# Substitutions in a minibinder for an excisionase family protein

The target was an excisionase family DNA binding protein from Micrococcaceae.

Target sequence: MRFMRLDDVAEELGVTVSLVRNLVKTGELPAIQVGGRGMWRVEREDFEQYIQRQREAAQAAAAKYREENDVELDA

Starting binder sequence: MSERDREIRRILDDFEDAAKELARRGRPELARAFRNQVREIRAAIPAYTGEQIYIAFRDLYREAEADPGVSPALVERIRRILEAQRRVAERE

The two are predicted to dock like this:
Amino acid sequence: MRFMRLDDVAEELGVTVSLVRNLVKTGELPAIQVGGRGMWRVEREDFEQYIQRQREAAQAAAAKYREENDVELDA
Amino acid sequence: MSERDREIRRILDDFEDAAKELARRGRPELARAFRNQVREIRAAIPAYTGEQIYIAFRDLYREAEADPGVSPALVERIRRILEAQRRVAERE
Repeated sequence: MRFMRLDDVAEELGVTVSLVRNLVKTGELPAIQVGGRGMWRVEREDFEQYIQRQREAAQAAAAKYREENDVELDA
Repeated sequence: MSERDREIRRILDDFEDAAKELARRGRPELARAFRNQVREIRAAIPAYTGEQIYIAFRDLYREAEADPGVSPALVERIRRILEAQRRVAERE
């Protein structure tokens, strides 16, 4: 499916549509509005890129936190 | 420690317990993946958003769901833990 409705995104992420709507509102998840009645569509590639950005951001933030707080991971 | 961080620690403990059961049931590689994820997040809880934690374990849940060697009951147990983390993510 090239384009996803917001409820499709929510189902695939396992979150509420409200959370997805906020991602669209902030611009974190690119979407287009179809018509004037709030019908949103998300391109699958943009959804996958959003997921990948979250993974990368989490890894970077965790590494920085551990370094700044002298946290060691058990081997 | 914040109530949010305490709740996340409880969720991580639950995932670790599920990982022990995965190992007991002959799925040691999947168990290790869960334990590794728990260890990484536990070491840096304040640096993660609730959504980032949710996404990390959602990926592992999908592996468990797709694994025919993981019983439906254990898949459901993991799903319920993931739902608890989803609620943390949604409150943020």

Every structure and every effect on binding described here was a computational prediction, not a measurement.

## Step 1: Tyr54Leu

The Tyr54Leu mutant had diminished predicted binding relative to the starting design, the first baseline. Position 54 lay in the binder's third helix, but neither version could be placed reliably on the target, so contacts could not explain the drop. The baseline kept its tyrosine.

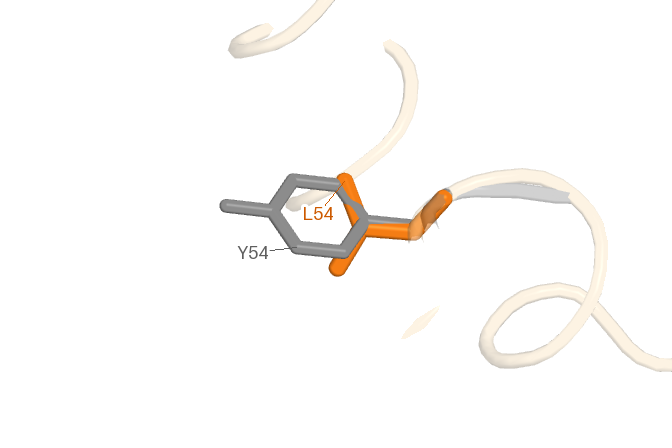
Tyr54Leu, with the old binder laid onto the new pose, the old side chain gray and the new one orange; target residues, blue in the close-ups, are too distant to appear here. In every panel, a dashed line is a polar contact in that particular model; some don't hold up in repeat predictions, and the text doesn't count them.

## Step 2: Glu90Asn

So here was the deal with Glu90Asn: it was predicted to bind the target better. The binder now settled into a defined position, with Asn90 in its fourth helix resting against target Val15. A neutral amide was plausibly easier to fit beside that nonpolar side chain than a charged glutamate. This variant became the baseline.

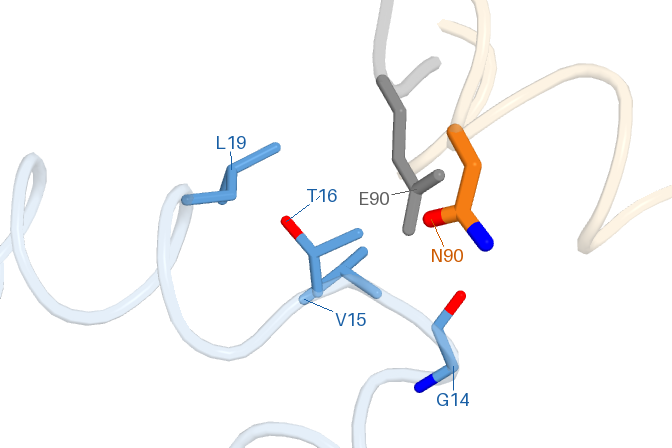
Glu90Asn with target Gly14, Val15, Thr16 and Leu19.

## Step 3: Ala44Asn

Binding-wise, the Ala44Asn variant was predicted to be severely impaired. Ala44, in a binder loop, had nestled against Ala62 and Tyr65 on a target helix. With asparagine there, the binder lost its well-defined placement, perhaps because a larger, polar group suited this hydrophobic patch poorly. Alanine stayed.

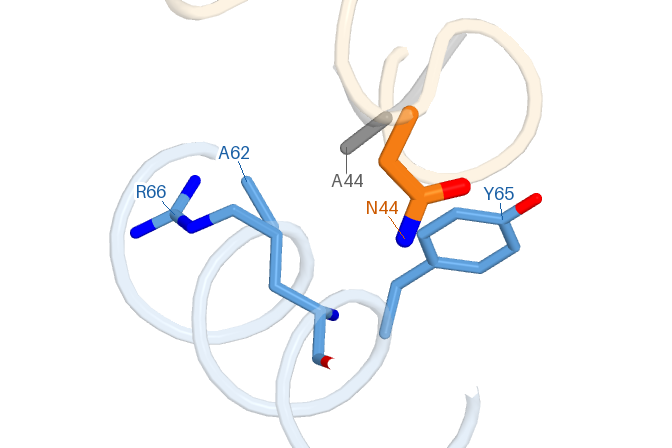
Ala44Asn laid onto the earlier design's pose, beside target Ala62, Tyr65 and Arg66.

## Step 4: Gln52Phe

In the Gln52Phe mutant, computed binding was diminished. Gln52, on the binder's third helix, had hydrogen-bonded to target Gln54 while leaning on target Ala58. A phenylalanine ring cannot supply that bond, which may be why the variant's position on the target became uncertain. The substitution was dropped.

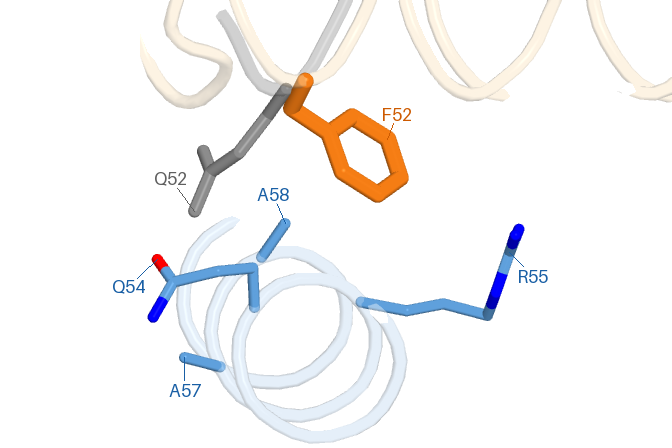
Gln52Phe with target Gln54, Arg55, Ala57 and Ala58.

## Step 5: Arg39Lys/Tyr48Leu

The Arg39Lys/Tyr48Leu variant was expected to bind far worse. Arg39, on the binder's second helix, had lain against target Leu73 and Asp74 and hydrogen-bonded to the latter's backbone. Binder loop residue Tyr48 had covered target Ala58 and Ala62, whose small side chains leave room for a broad ring. No reliable complex remained, and either substitution could have been responsible. Neither was kept.

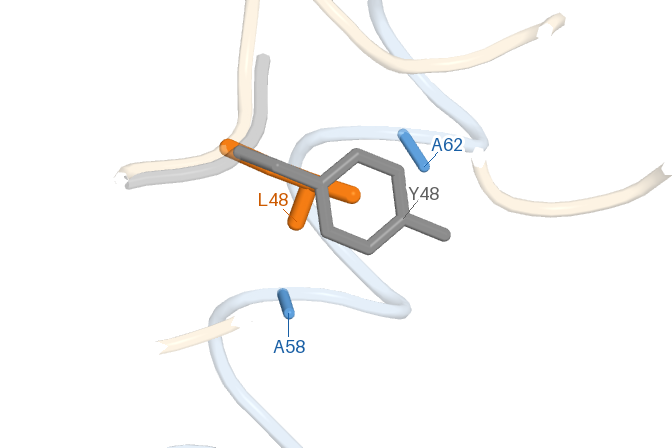
Tyr48Leu laid onto the earlier design's pose, beside target Ala58 and Ala62.

## Step 6: Arg39Trp/Ala44Ser

Binding-wise, Arg39Trp/Ala44Ser was heavily impaired in the prediction. It removed the arginine that reached target Leu73 and Asp74, and added a hydroxyl where alanine had met target Ala62 and Tyr65. The binder no longer docked convincingly. Polarity at position 44 may again have hurt, but the serine's effect could not be separated from the tryptophan's. The baseline stood.

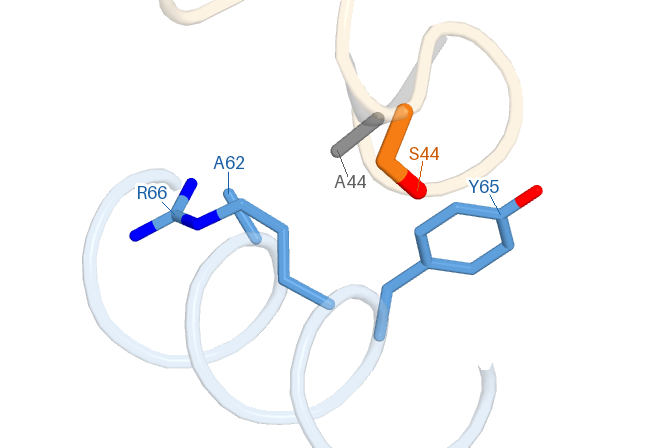
Ala44Ser laid onto the earlier design's pose, beside target Ala62, Tyr65 and Arg66.

## Step 7: Ala47Thr

The Ala47Thr mutant showed greatly diminished predicted binding. Binder loop residue Ala47 had fitted against target Ala61 and Tyr65, whereas the threonine version had no dependable placement. Threonine branches close to the backbone and carries a hydroxyl, so it may have been too bulky or too polar here. It was discarded.

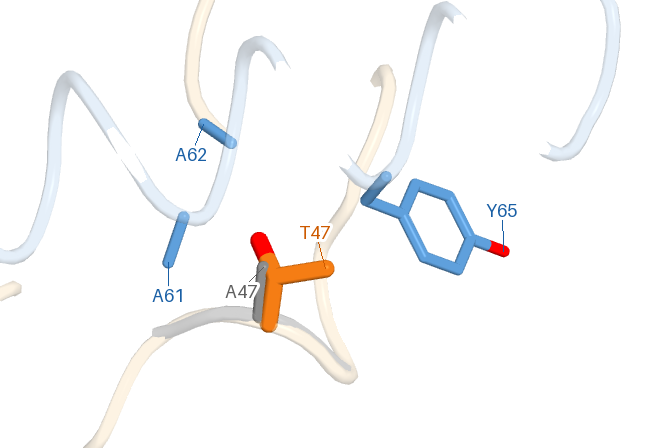
Ala47Thr laid onto the earlier design's pose, beside target Ala61, Ala62 and Tyr65.

## Step 8: Arg86Ala

Here was the deal with Arg86Ala: as modelled, it bound the target better. Arginine and alanine both touched target Gly14 from the binder's fourth helix, but in the alanine variant, binder Asn90 gained a hydrogen bond to that glycine's backbone. The shorter side chain may have let the helix settle more comfortably against the target loop. Ala86 joined Asn90 in the baseline.

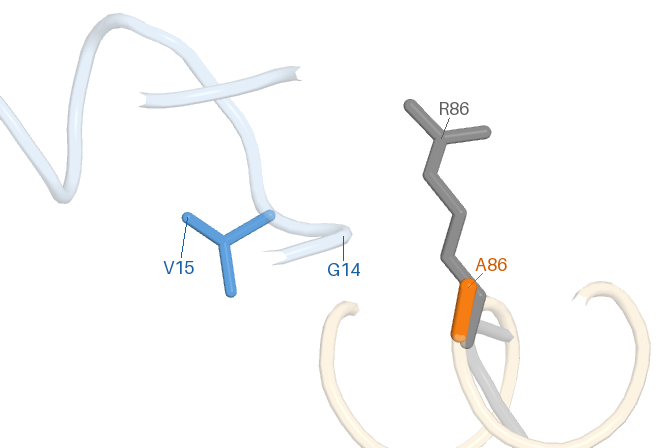
Arg86Ala with target Gly14 and Val15.

## Step 9: Tyr54Leu

Binding-wise, Tyr54Leu on this baseline was computed to be badly impaired. Binder Tyr54 had rested on target Leu13 and Gly14, and with leucine the arrangement of the complex became uncertain. In these surroundings, the ring apparently supplied packing that the smaller side chain could not. Tyrosine was retained.

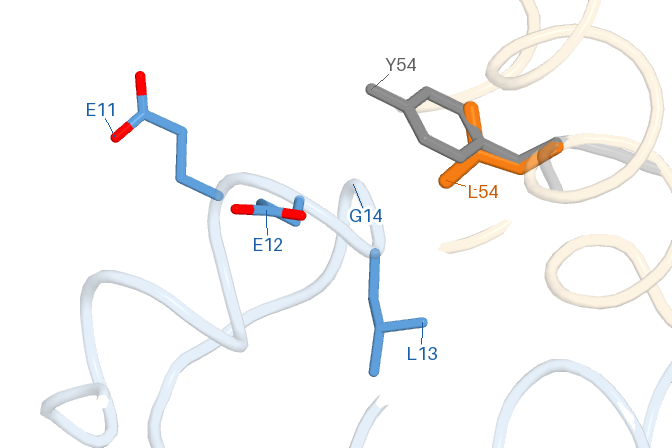
Tyr54Leu laid onto the earlier design's pose, beside target Glu11, Glu12, Leu13 and Gly14.

## Step 10: Ala44Asn

The Ala44Asn mutant, now also carrying Ala86, had sharply diminished predicted binding. Once more, alanine's fit against target Ala62 and Tyr65 gave way to an unresolved interface. The change in the binder's fourth helix had not made its loop more tolerant of asparagine, and Ala44 remained.

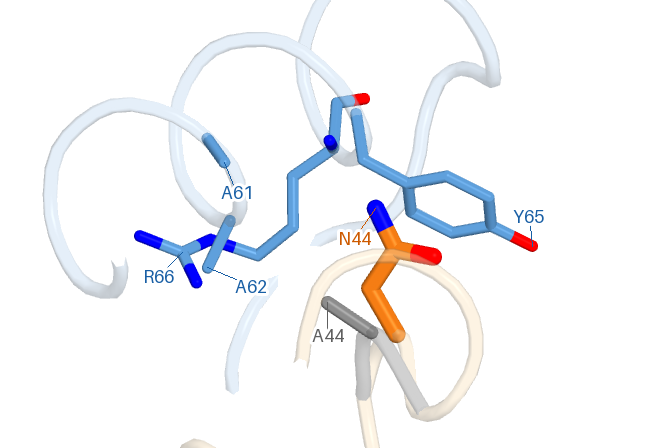
Ala44Asn laid onto the earlier design's pose, beside target Ala61, Ala62, Tyr65 and Arg66.

## Step 11: Arg87Glu

The Arg87Glu variant was predicted to bind about the same. Neither residue at this fourth-helix position made lasting contact with the target, which probably explained why reversing the charge mattered so little. Elsewhere, binder Arg62 came near the similarly charged target Arg44, without an evident net cost. The baseline was left alone.

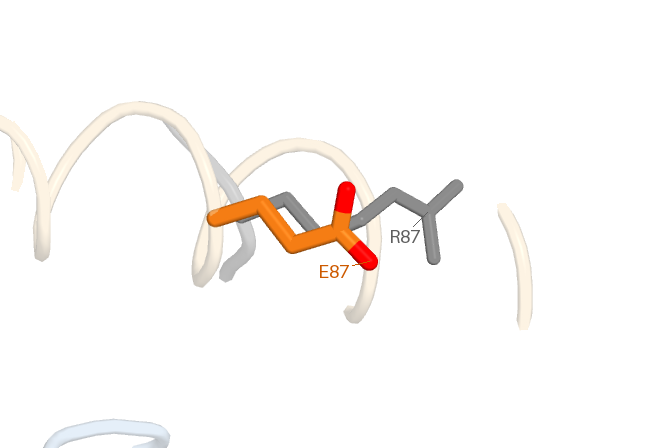
Arg87Glu, with no target residue near enough to be drawn.

## Step 12: Asn36Arg/Glu51Leu

Binding-wise, Asn36Arg/Glu51Leu was predicted to be improved. Position 36, on the binder's second helix, had no persistent target contact before or after. On the third helix, Glu51 had hydrogen-bonded to target Tyr50, while Leu51 only grazed target Val15 and Tyr50. The binder also lost packing from Arg39, Tyr54 and Ile55 onto target Leu73, Gly14 and Leu13, respectively.

These contacts did not explain the gain. Leucine may have suited the largely nonpolar neighborhood better than glutamate, but neither substitution was tested alone. Both entered the baseline.

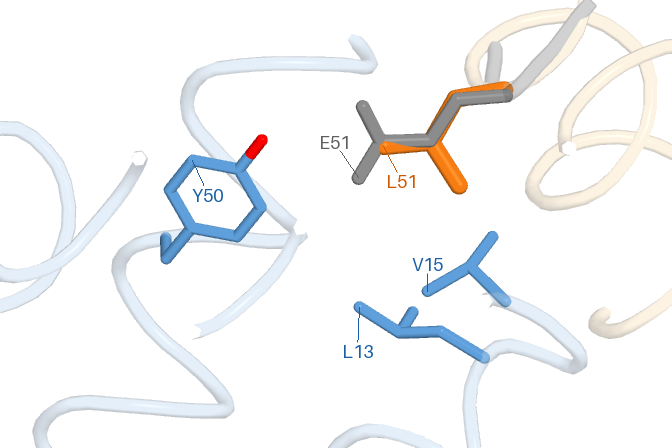
Glu51Leu with target Leu13, Val15 and Tyr50.

## Step 13: Arg39Val

In the Arg39Val mutant, modelled binding was preserved. By now, binder Arg39 only brushed target Leu73, and valine packed against that leucine with no clear benefit. This baseline seemed to need neither arginine's length nor its charge there. Valine was not carried forward.

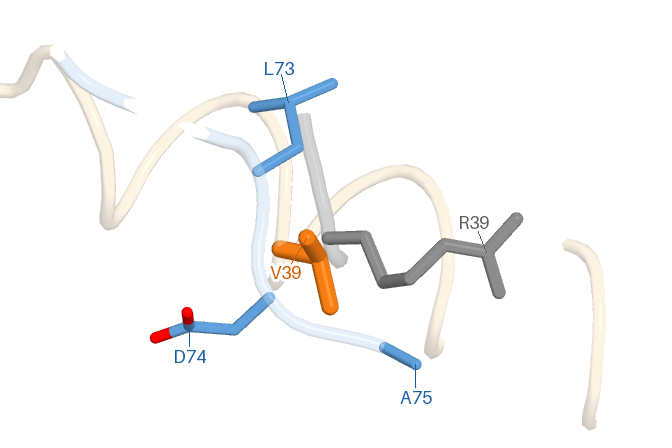
Arg39Val with target Leu73, Asp74 and Ala75.

## Step 14: Tyr54Leu

So here was the deal with Tyr54Leu this time: it was expected to bind better. Binder Tyr54 had pressed against target Leu13, whereas Leu54 made only glancing contact with target Leu13 and Val15. Binder Arg58 also lost its salt bridge to target Glu12, so the contacts offered no obvious reason for the improvement.

Only Asn36Arg/Glu51Leu separated this background from that of step 9. Position 51 sat about one helical turn from 54, so Leu51 may have changed what fitted there, although a role for Arg36 could not be excluded. Leu54 joined the baseline.

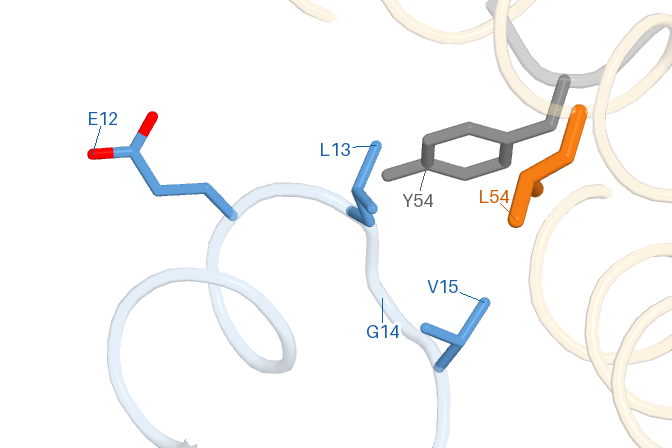
Tyr54Leu with target Glu12, Leu13, Gly14 and Val15.

## Step 15: Leu51Met

Binding-wise, Leu51Met was essentially unchanged in the prediction. Binder Leu51 now sat against target Tyr50, while methionine reached target Leu13 and Leu19 instead. Next door, binder Gln52 traded its hydrogen bond to target Gln54 for packing. One hydrophobic arrangement seemed about as good as the other, and leucine stayed.

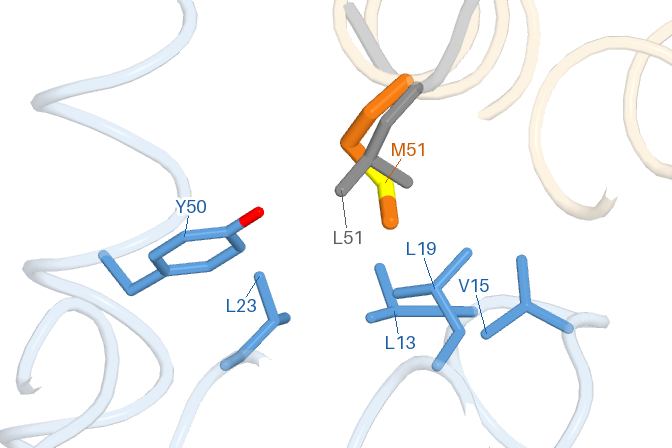
Leu51Met with target Leu13, Val15, Leu19, Leu23 and Tyr50.

## Step 16: Ala43Trp

The Ala43Trp mutant roughly preserved computed binding. Ala43, on the binder's second helix, had skimmed target Tyr65, Arg66, Val71 and Leu73, and tryptophan settled on Val71. A backbone hydrogen bond appeared between binder Glu40 and target Arg66, and binder Leu51 reached target Leu23. There was apparently room for a large ring, but the added contacts brought no clear advantage, and it was not adopted.

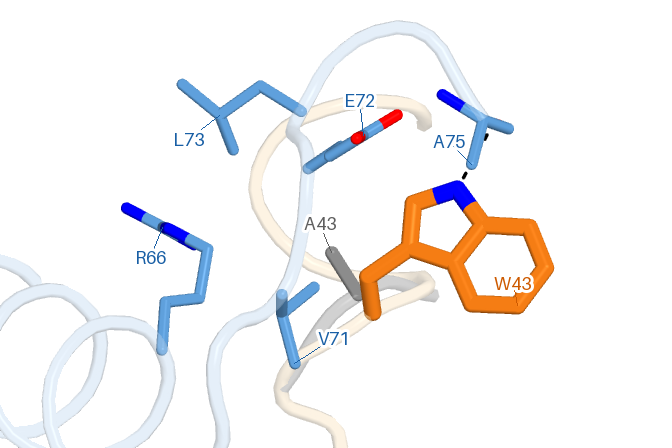
Ala43Trp with target Arg66, Val71, Glu72, Leu73 and Ala75.

## Step 17: Ala44Leu

The Ala44Leu variant was predicted to bind worse. Leucine kept alanine's contacts with target Ala62 and Tyr65 and added target Arg66, but binder Gln52 lost its hydrogen bond to target Gln54. Unlike asparagine, this nonpolar replacement left a defined interface, though its bulk may have shifted the fit along the target helix. The baseline kept alanine.

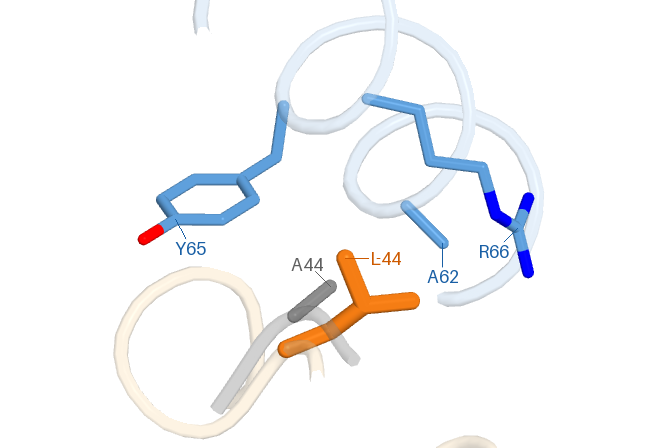
Ala44Leu with target Ala62, Tyr65 and Arg66.

## Step 18: Glu40Asp/Ala86Leu

Binding-wise, Glu40Asp/Ala86Leu was computed to be strongly impaired. On the binder's second helix, Glu40 had lightly touched target Arg66 and Leu73, while Asp40 made a backbone hydrogen bond with Arg66. Binder Ala86 had just reached target Gly14, while Leu86 covered both Gly14 and Val15.

Binder Arg39 gained a hydrogen bond to the backbone of target Asp74, and binder Leu51 met target Leu13. However, binder Asn90 lost its packing on target Val15 and its hydrogen bond to the backbone of target Thr16. Leucine may have crowded Asn90 away, consistent with step 8, but the aspartate could also have contributed. Neither was kept.

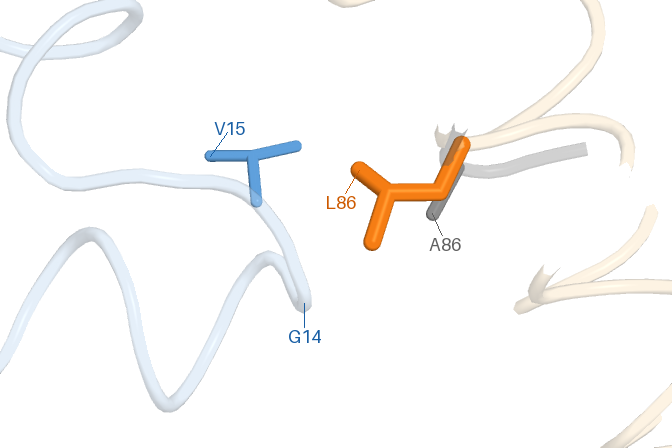
Ala86Leu with target Gly14 and Val15.

## The resulting design

The best design was the step 14 variant, carrying Asn36Arg/Glu51Leu/Tyr54Leu/Arg86Ala/Glu90Asn. It was predicted to bind far better than the start, with a confidently modelled interface.

Final binder sequence: MSERDREIRRILDDFEDAAKELARRGRPELARAFRRQVREIRAAIPAYTGLQILIAFRDLYREAEADPGVSPALVERIRRILEAQARVANRE

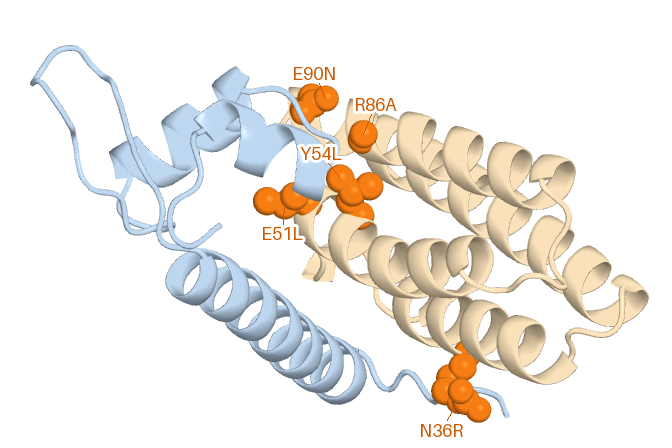
The whole final complex, with the target pale blue, the binder pale orange and the side chains that differ from the start as orange spheres.

## What this target wanted from a binder

The predictions favored a close-fitting binder loop against the target helix bearing Ala58, Ala61, Ala62 and Tyr65. Binder Ala44, Pro46, Ala47 and Tyr48 covered that surface, and alanine did best among the residues tried at 44 and 47.

On the binder's third helix, they favored hydrogen-bonding glutamine over phenylalanine at 52 and accepted either leucine or methionine at 51. Leucine at 54 was preferred only once Asn36Arg/Glu51Leu was present. Other modelled contacts came from positions that were never varied: binder Ile55 lay against target Ile51 and Gln54, binder Asp59 formed a salt bridge with target Arg55, and binder Arg58 and Arg62 hydrogen-bonded to the backbone of target Glu12.

Facing the target loop from Gly14 to Thr16, the predictions favored a small residue at binder position 86 and a neutral, hydrogen-bonding asparagine at 90. Binder positions 39, 43 and 87 tolerated the single substitutions tried. The changes to avoid, by these predictions, were added bulk or polarity at 44 and 47, phenylalanine at 52, glutamate at 90 and probably a large side chain at 86.